Mutating a minibinder against a PNK FHA domain-containing protein

Target, a PNK FHA domain-containing protein from Euacanthomorphacea (possibly one domain of it): MSGFDLVPVDGGDHVHLPPGKTVVGRGPFLGVSDKRVSRQHGLLENLNGQLRLKPIHLNPCFVQSSLSDDPRPLQKDSWHLLHHGDLFSLLPGRFIYEVVAVGREERTPRYSLPQMLCSPSPSNVEETNSPSSSPKQVC

Starting design, a minibinder of 65 residues: QEEADDFINYVRDSAKERGYTYMTKALRDEIRETLKRRKNPTPEEFFILADIFIKKVAAISRALQ

Folding the sequences together gives this model.
């Protein structure tokens, strides 16, 4: 099962999301003390490697395409899919998090750990100057 | 009502950022009554309501300054 981290865009500690459902909002999990953010502001769910956000409070959650774009509010009680690199926030322009996919992207059997081969030095492919992106080492 | 309290916090703290600090009990009661009538506002309605009440905090604050 793949995981996700929330990376604050203002700097600060990355927050690892546990599997399943996580309530996010004001409180110690995200380190948010602003009272405009509810303690039960949104619900994040990692479902089989797909992360989604449901605003669960009258005060909205937001998404934005890039840091320079205006945030737009999400509909309460509707799920919104979050992909790697997506941005969401708990106030307009504040408490903005980038979603970062982390961990192993395993489609292999879960009963053993052949992953050591995916971690070794990546130098077993030939590298040229222009296609530096083409090692076919996908696990 | 937890949602009403958090909305009141939103109005109060947003108005405070603009220099308006006086929110009366009557205004808080008006907010609660309004939210009872407007269940499940859309995000657009949320910001319209918030702006209305922030402006009322501003009017009260200006009258007391």
């Amino acid at each position: 099962m793949s995981g996700f981290d929330l990376v604050p865009v203002d700097g600060g500690d990355h927050v690892h999301l546990p599997p399943g459902k996580t309530v996010v909002g004001r409180g110690p999990f995200l380190g948010v003390s602003d009272k405009r953010v509810s303690r039960q502001h949104g619900l994040l769910e990692n479902l089989n490697g797909q992360l989604r956000l449901k605003p669960i409070h009258l005060n909205p959650c937001f998404v934005q395409s890039s840091l320079s774009d205006d945030p737009r509010p999400l509909q309460k009680d509707s799920w919104h899919l979050l992909h790697h690199g997506d941005l969401f926030s708990l106030l307009p322009g504040r408490f903005i998090y980038e979603v970062v996919a982390v961990g192993r992207e395993e489609r292999t059997p879960r009963y053993s750990l052949p992953q050591m081969l995916c971690s070794p030095s990546p130098s077993n492919v030939e590298e040229t100057n222009s296609p530096s992106s083409s090692p076919k080492q996908v696990c | 009502q937890e949602e009403a309290d958090d909305f009141i916090n939103y109005v109060r703290d947003s108005a405070k950022e603009r220099g308006y600090t006086y929110m009366t009990k009557a205004l808080r009661d008006e907010i609660r009554e309004t939210l009872k009538r407007r269940k499940n506002p859309t995000p657009e309605e949320f910001f319209i309501l918030a702006d209305i009440f922030i402006k009322k905090v501003a009017a009260i604050s200006r009258a007391l300054q």

The site lay mostly on target loops. One side was basic, with Arg26, Lys35, Arg36 and Arg39, and faced helix 1 of the binder. The other was more apolar, with Leu58, Pro60, Pro73 and the strand residue Phe62, and met mainly binder helix 3, although Leu58 also touched helices 1 and 2 and a loop.

All structures and binding outcomes here came from a structure prediction model, and none was measured experimentally. Each mutant was made from and compared with the reference, meaning the best design up to that point.

1. E2R ranked about the same as the starting design. Binder Glu2, at the beginning of helix 1, had formed a salt bridge with target Arg39, whereas the arginine only grazed target His57. Since even a charge reversal was tolerated, that bridge probably contributed little. The mutation was not kept.

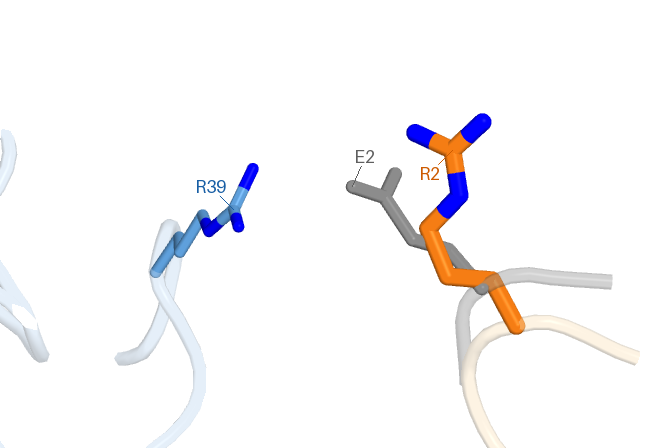
The E2R mutation, with the old side chain in gray, the new one in orange and target Arg39 in blue. Only one of the repeated predictions is pictured each time, with dashes for its possible hydrogen bonds; the description keeps to bonds found in a majority of the models.

2. N9D+S14E+P43A made the modelled interaction far weaker. In the reference, binder Asn9 lay against target Lys35, Ser14 brushed target Arg36, and Pro43 in helix 3 rested on target Pro73 and Gln75. The mutant could not be placed reliably on the target, and the loss could not be assigned to any one mutation.

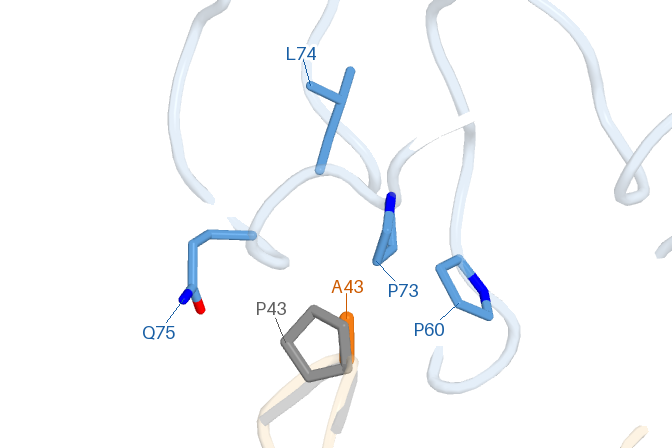
P43A beside target Pro60, Pro73, Leu74 and Gln75.

3. E3D+E17P+F47W ranked far worse. In helix 1, binder Glu3 had contacted target His57, Leu58 and Lys76, and Glu17 had paired with target Arg36. In helix 3, Phe47 had covered target Pro60, Phe62 and Pro73. No dependable arrangement emerged for the mutant. A shorter acid, a proline within a helix and a bulkier ring were all plausible causes, but their effects were not separated.

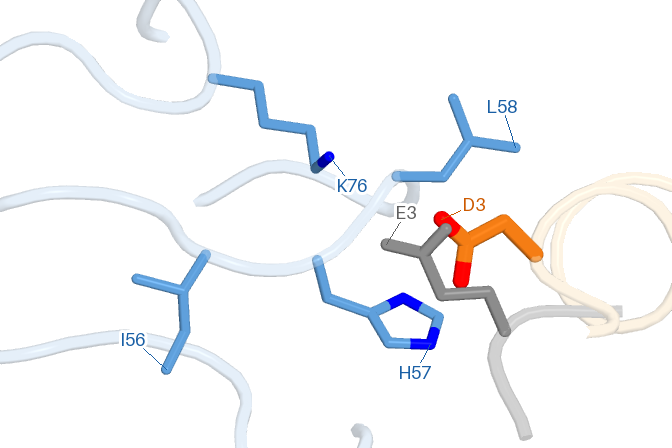
E3D with target Ile56, His57, Leu58 and Lys76.

4. With E3V+D6W+E17N, the modelled interface deteriorated sharply. Each mutation removed a carboxylate that had formed a salt bridge: binder Glu3 with target Lys76, Asp6 with target Arg26, and Glu17 with target Arg36. The binder's position became uncertain. Lost charge complementarity was a likely explanation, though the bulk of tryptophan may also have mattered.

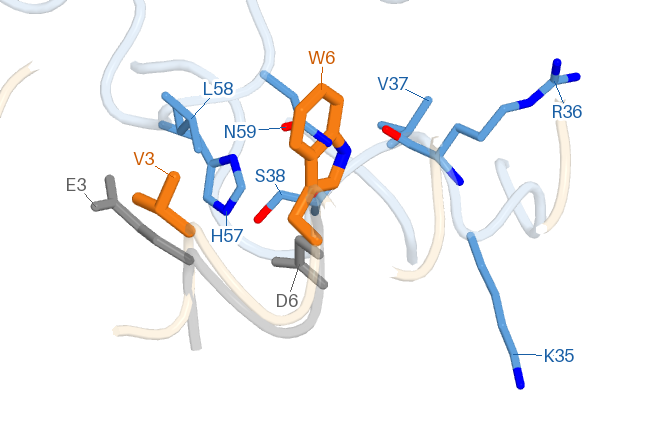
D6W and E3V laid onto the reference pose, near target residues including Ser38, His57, Leu58 and Asn59.

5. D6L was predicted to destabilize the complex. Besides pairing with target Arg26, binder Asp6 had hydrogen-bonded to target Ser38 and His57 and made a backbone hydrogen bond with Asn59. The leucine mutant had no trustworthy placement. Leucine offers neither charge nor side-chain hydrogen bonds, so the result suggested that this polar spot preferred the small acid.

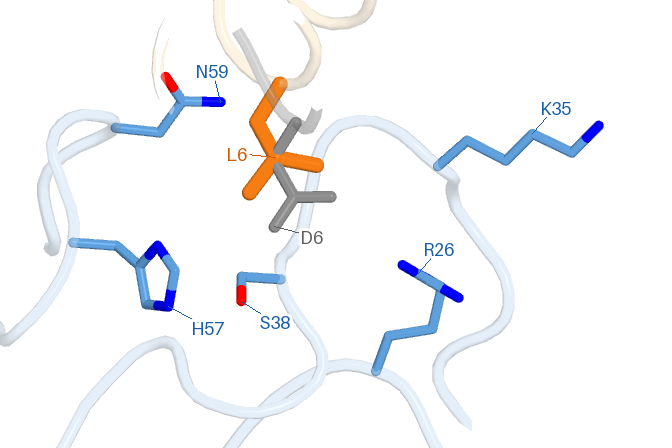
D6L among target Arg26, Lys35, Ser38, His57 and Asn59.

6. E3I+N9A+F47D left the modelled interaction much weaker. It removed the charge that binder Glu3 had offered target Lys76, trimmed the side chain beside target Lys35, and put an acid where Phe47 had met target Pro60, Phe62 and Pro73. New contacts could not be read with confidence. Burying a charge against those apolar rings would probably be costly, but F47D was not tested alone.

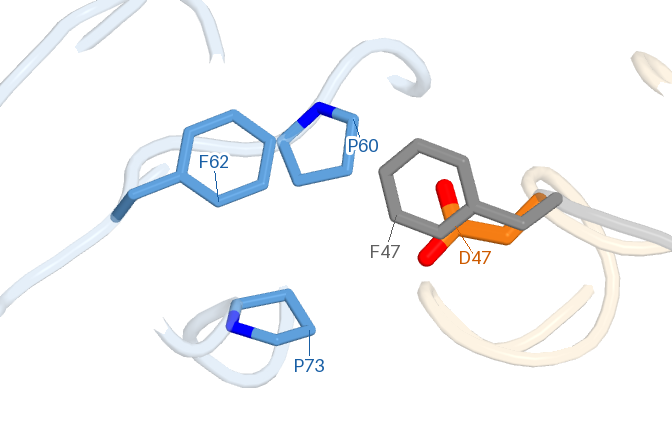
F47D superimposed on the reference pose, with target Pro60, Phe62 and Pro73.

7. Y10Q ranked far below the reference. Binder Tyr10, midway along helix 1, had lain against target Arg36 and Leu91, and with glutamine the model found no convincing binding mode. An aromatic ring offers a broad face to both an arginine and a leucine, which a flexible polar amide presumably could not replace.

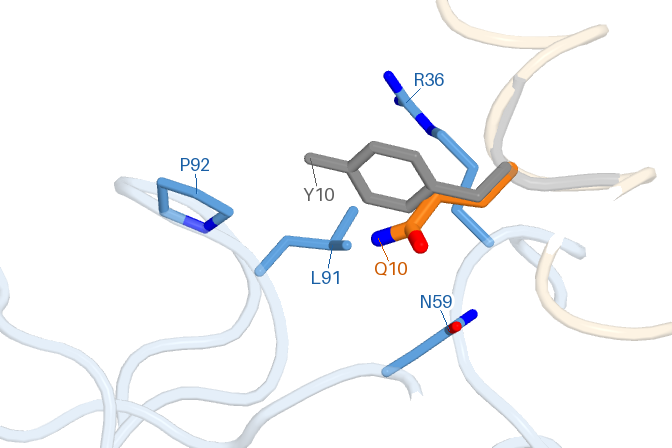
Y10Q laid onto the reference pose, with target Arg36, Asn59, Leu91 and Pro92.

8. R12K weakened the modelled interaction. Binder Arg12 in helix 1 had no persistent contact with the target, and lysine preserved its charge, yet the mutant's placement was unreliable. The contacts did not explain this result.

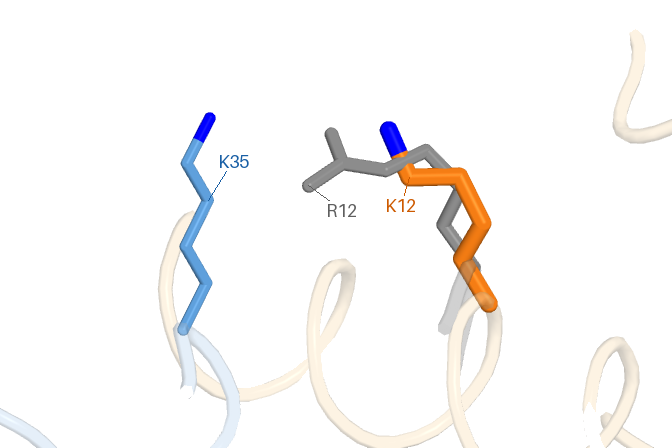
R12K shown with target Lys35.

9. E2D left the ranking essentially unchanged. The salt bridge from binder Glu2 to target Arg39 disappeared, and the shorter aspartate found no lasting partner. Together with E2R, this pointed to a permissive position at the edge of the interface. The starting design remained the reference.

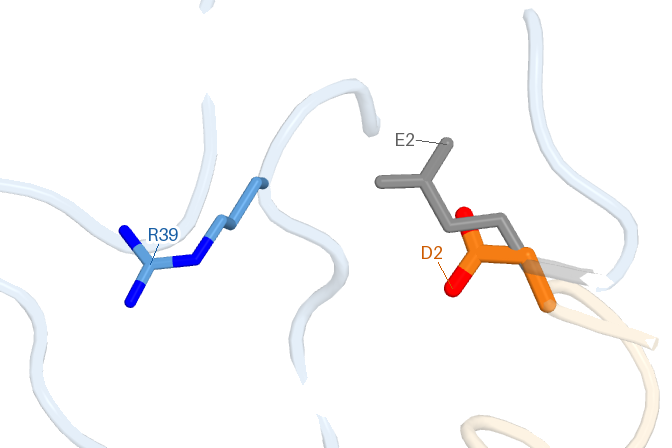
E2D shown with target Arg39.

10. S14T improved the modelled interface. Binder Ser14 in helix 1 had only skimmed target Arg36, whereas Thr14 hydrogen-bonded to it. Threonine keeps the hydroxyl and adds a methyl group, which may have held the hydroxyl in an orientation suited to the arginine. This mutant became the reference.

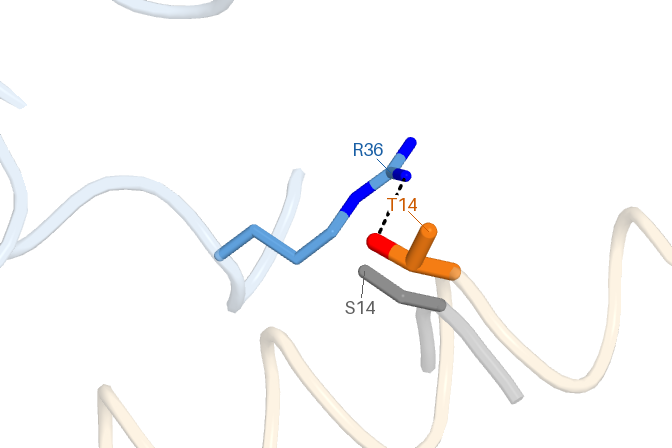
S14T beside target Arg36.

11. F7I+D13E+N40D was predicted to destabilize the complex severely. In the new reference, binder Phe7 touched target Leu58, Asp13 lay against target Arg36 and near the like charge of target Asp34, and the loop residue Asn40 hydrogen-bonded to target Lys76. The mutant did not settle into a clear pose. Poorer packing around Leu58, or a longer acid approaching Asp34, could have contributed, but no mutation was isolated.

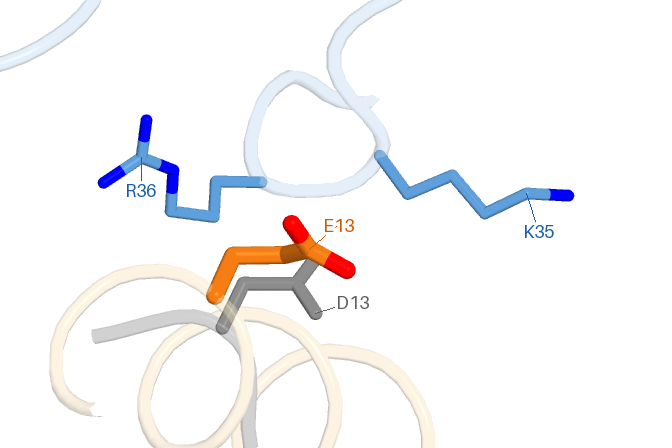
D13E with target Lys35 and Arg36.

12. N9E ranked far worse. Binder Asn9 had rested against target Lys35, and although an acid beside a lysine might look attractive, the mutant gave no credible complex. The combinations containing N9D and N9A had also fared badly. All were consistent with a preference for the short neutral amide, though only N9E tested the position alone.

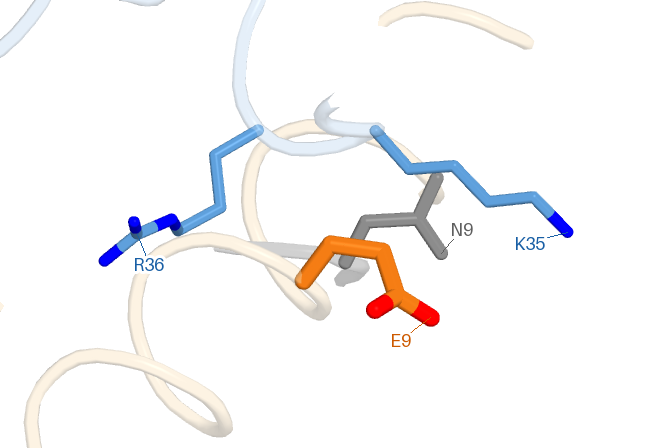
N9E with target Lys35 and Arg36.

13. With F46L, the modelled interaction became much weaker. Binder Phe46 in helix 3 had spanned target Leu58, Asn59 and Pro60, while the leucine mutant could not be positioned with confidence. Hydrophobicity alone seemed insufficient here, and the loop probably needed the size and flat shape of the ring.

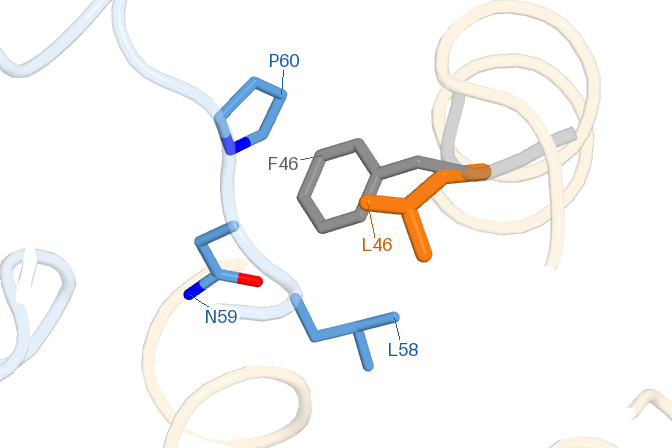
F46L next to target Leu58, Asn59 and Pro60.

14. E17R caused a large deterioration of the modelled interface. In the reference, binder Glu17 formed salt bridges with target Arg36 and Arg94. The mutant lacked a well-defined pose, most likely because the reversal exchanged attraction for repulsion. The same substitution had been tolerated at binder position 2, so a salt bridge's value appeared to depend on its surroundings.

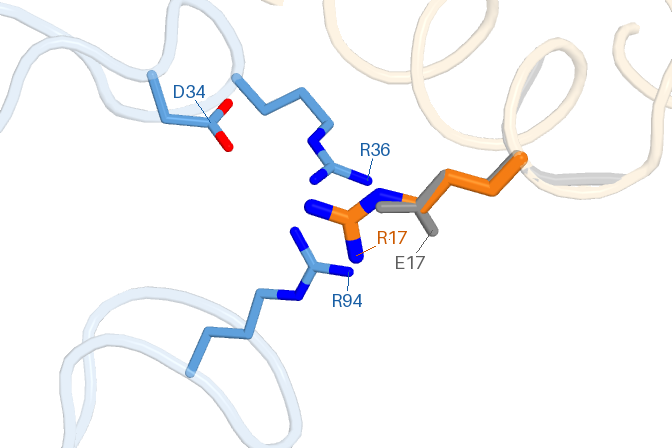
E17R superimposed on the reference pose, with target Asp34, Arg36 and Arg94.

15. Q1S ranked better. Neither glutamine nor serine at the binder's N-terminus made a sustained contact with the target, so the contacts offered no explanation. Serine often caps the start of a helix and might have steadied helix 1, but this remained conjecture. Q1S joined S14T in the reference.

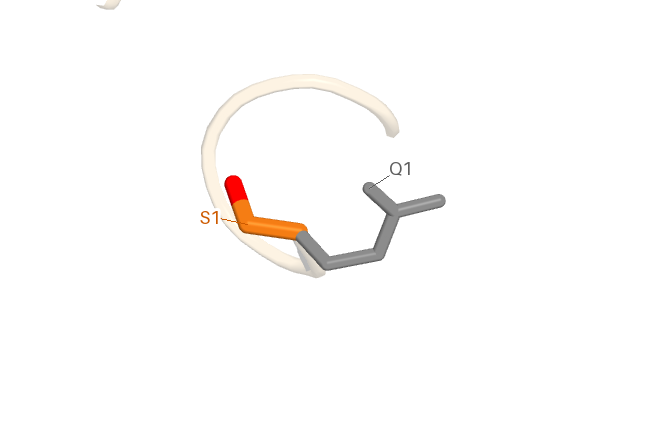
Q1S, with no target residue near enough to be drawn.

16. T21P+P41I+R62L strengthened the modelled interaction. Only binder position 41, in the loop before helix 3, was in steady contact with the target, meeting Leu58 first as proline and then as isoleucine. Loop position 21 and helix 3 position 62 had no regular target partner before or after. Isoleucine may have fitted Leu58 more closely, or the other mutations may have helped the binder's fold, and the credit could not be divided. All three were carried forward.

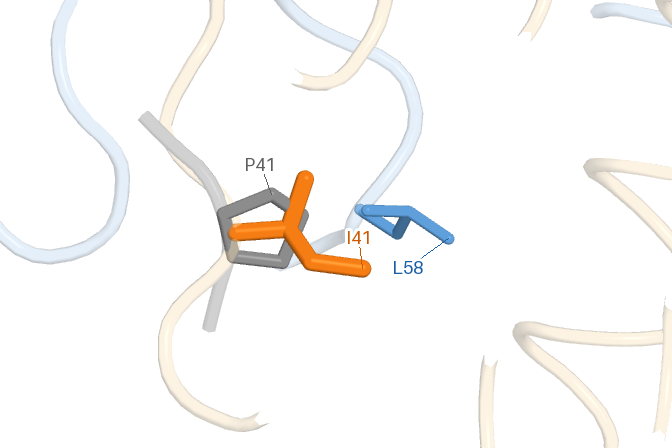
P41I beside target Leu58.

17. L35F was predicted to destabilize the complex greatly. Binder position 35 in helix 2 still touched target Leu58 as phenylalanine, but contacts were lost elsewhere. Binder Glu3 no longer lay against target His57 or hydrogen-bonded to the Leu58 backbone, and binder Asp6 lost its packing against target Ser38. The larger ring probably crowded the space around Leu58 and displaced helix 1. Leu35 was retained.

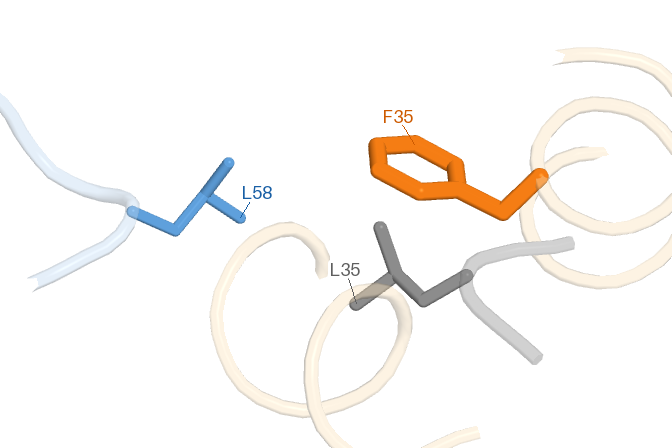
L35F beside target Leu58.

The best design overall was mutant 16, which carried Q1S+S14T+T21P+P41I+R62L. It ranked far better than the starting design, and its interface was predicted with confidence.

Final sequence: SEEADDFINYVRDTAKERGYPYMTKALRDEIRETLKRRKNITPEEFFILADIFIKKVAAISLALQ

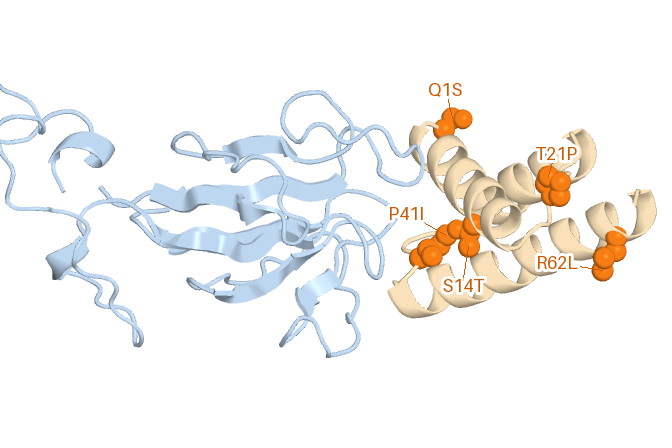
The whole final complex, with the target in pale blue, the binder in pale orange and side chains that differ from the start as orange spheres.

Against the basic side of this target, the predictions favored a helix with precisely placed acidic and polar groups. Binder Asp6 supplied a small acid for target Arg26, Ser38 and His57, and Asn9 a neutral amide that, in the final design, hydrogen-bonded to the backbone of target Lys35. Target Arg36 was best served by an aromatic ring at binder position 10, threonine at 14 and an acid at 17 that also reached target Arg94. Binder position 2 tolerated both replacements, and serine was favored at position 1 without a steady contact.

On the apolar side, the predictions favored a close hydrophobic fit around target Leu58, formed by binder Phe7, Leu35, Ile41 and Phe46. Size appeared to matter in both directions, with leucine preferred at 35 and phenylalanine at 46. Binder Pro43 and Phe47 extended this surface to target Pro73, and Glu3 paired with target Lys76, although these positions, like 7 and 41, were changed only in combinations. The changes to avoid, by these predictions, were a hydrophobic residue at binder position 6, glutamate at 9, a positive charge at 17, loss of the ring at 10 or 46, and extra bulk at 35.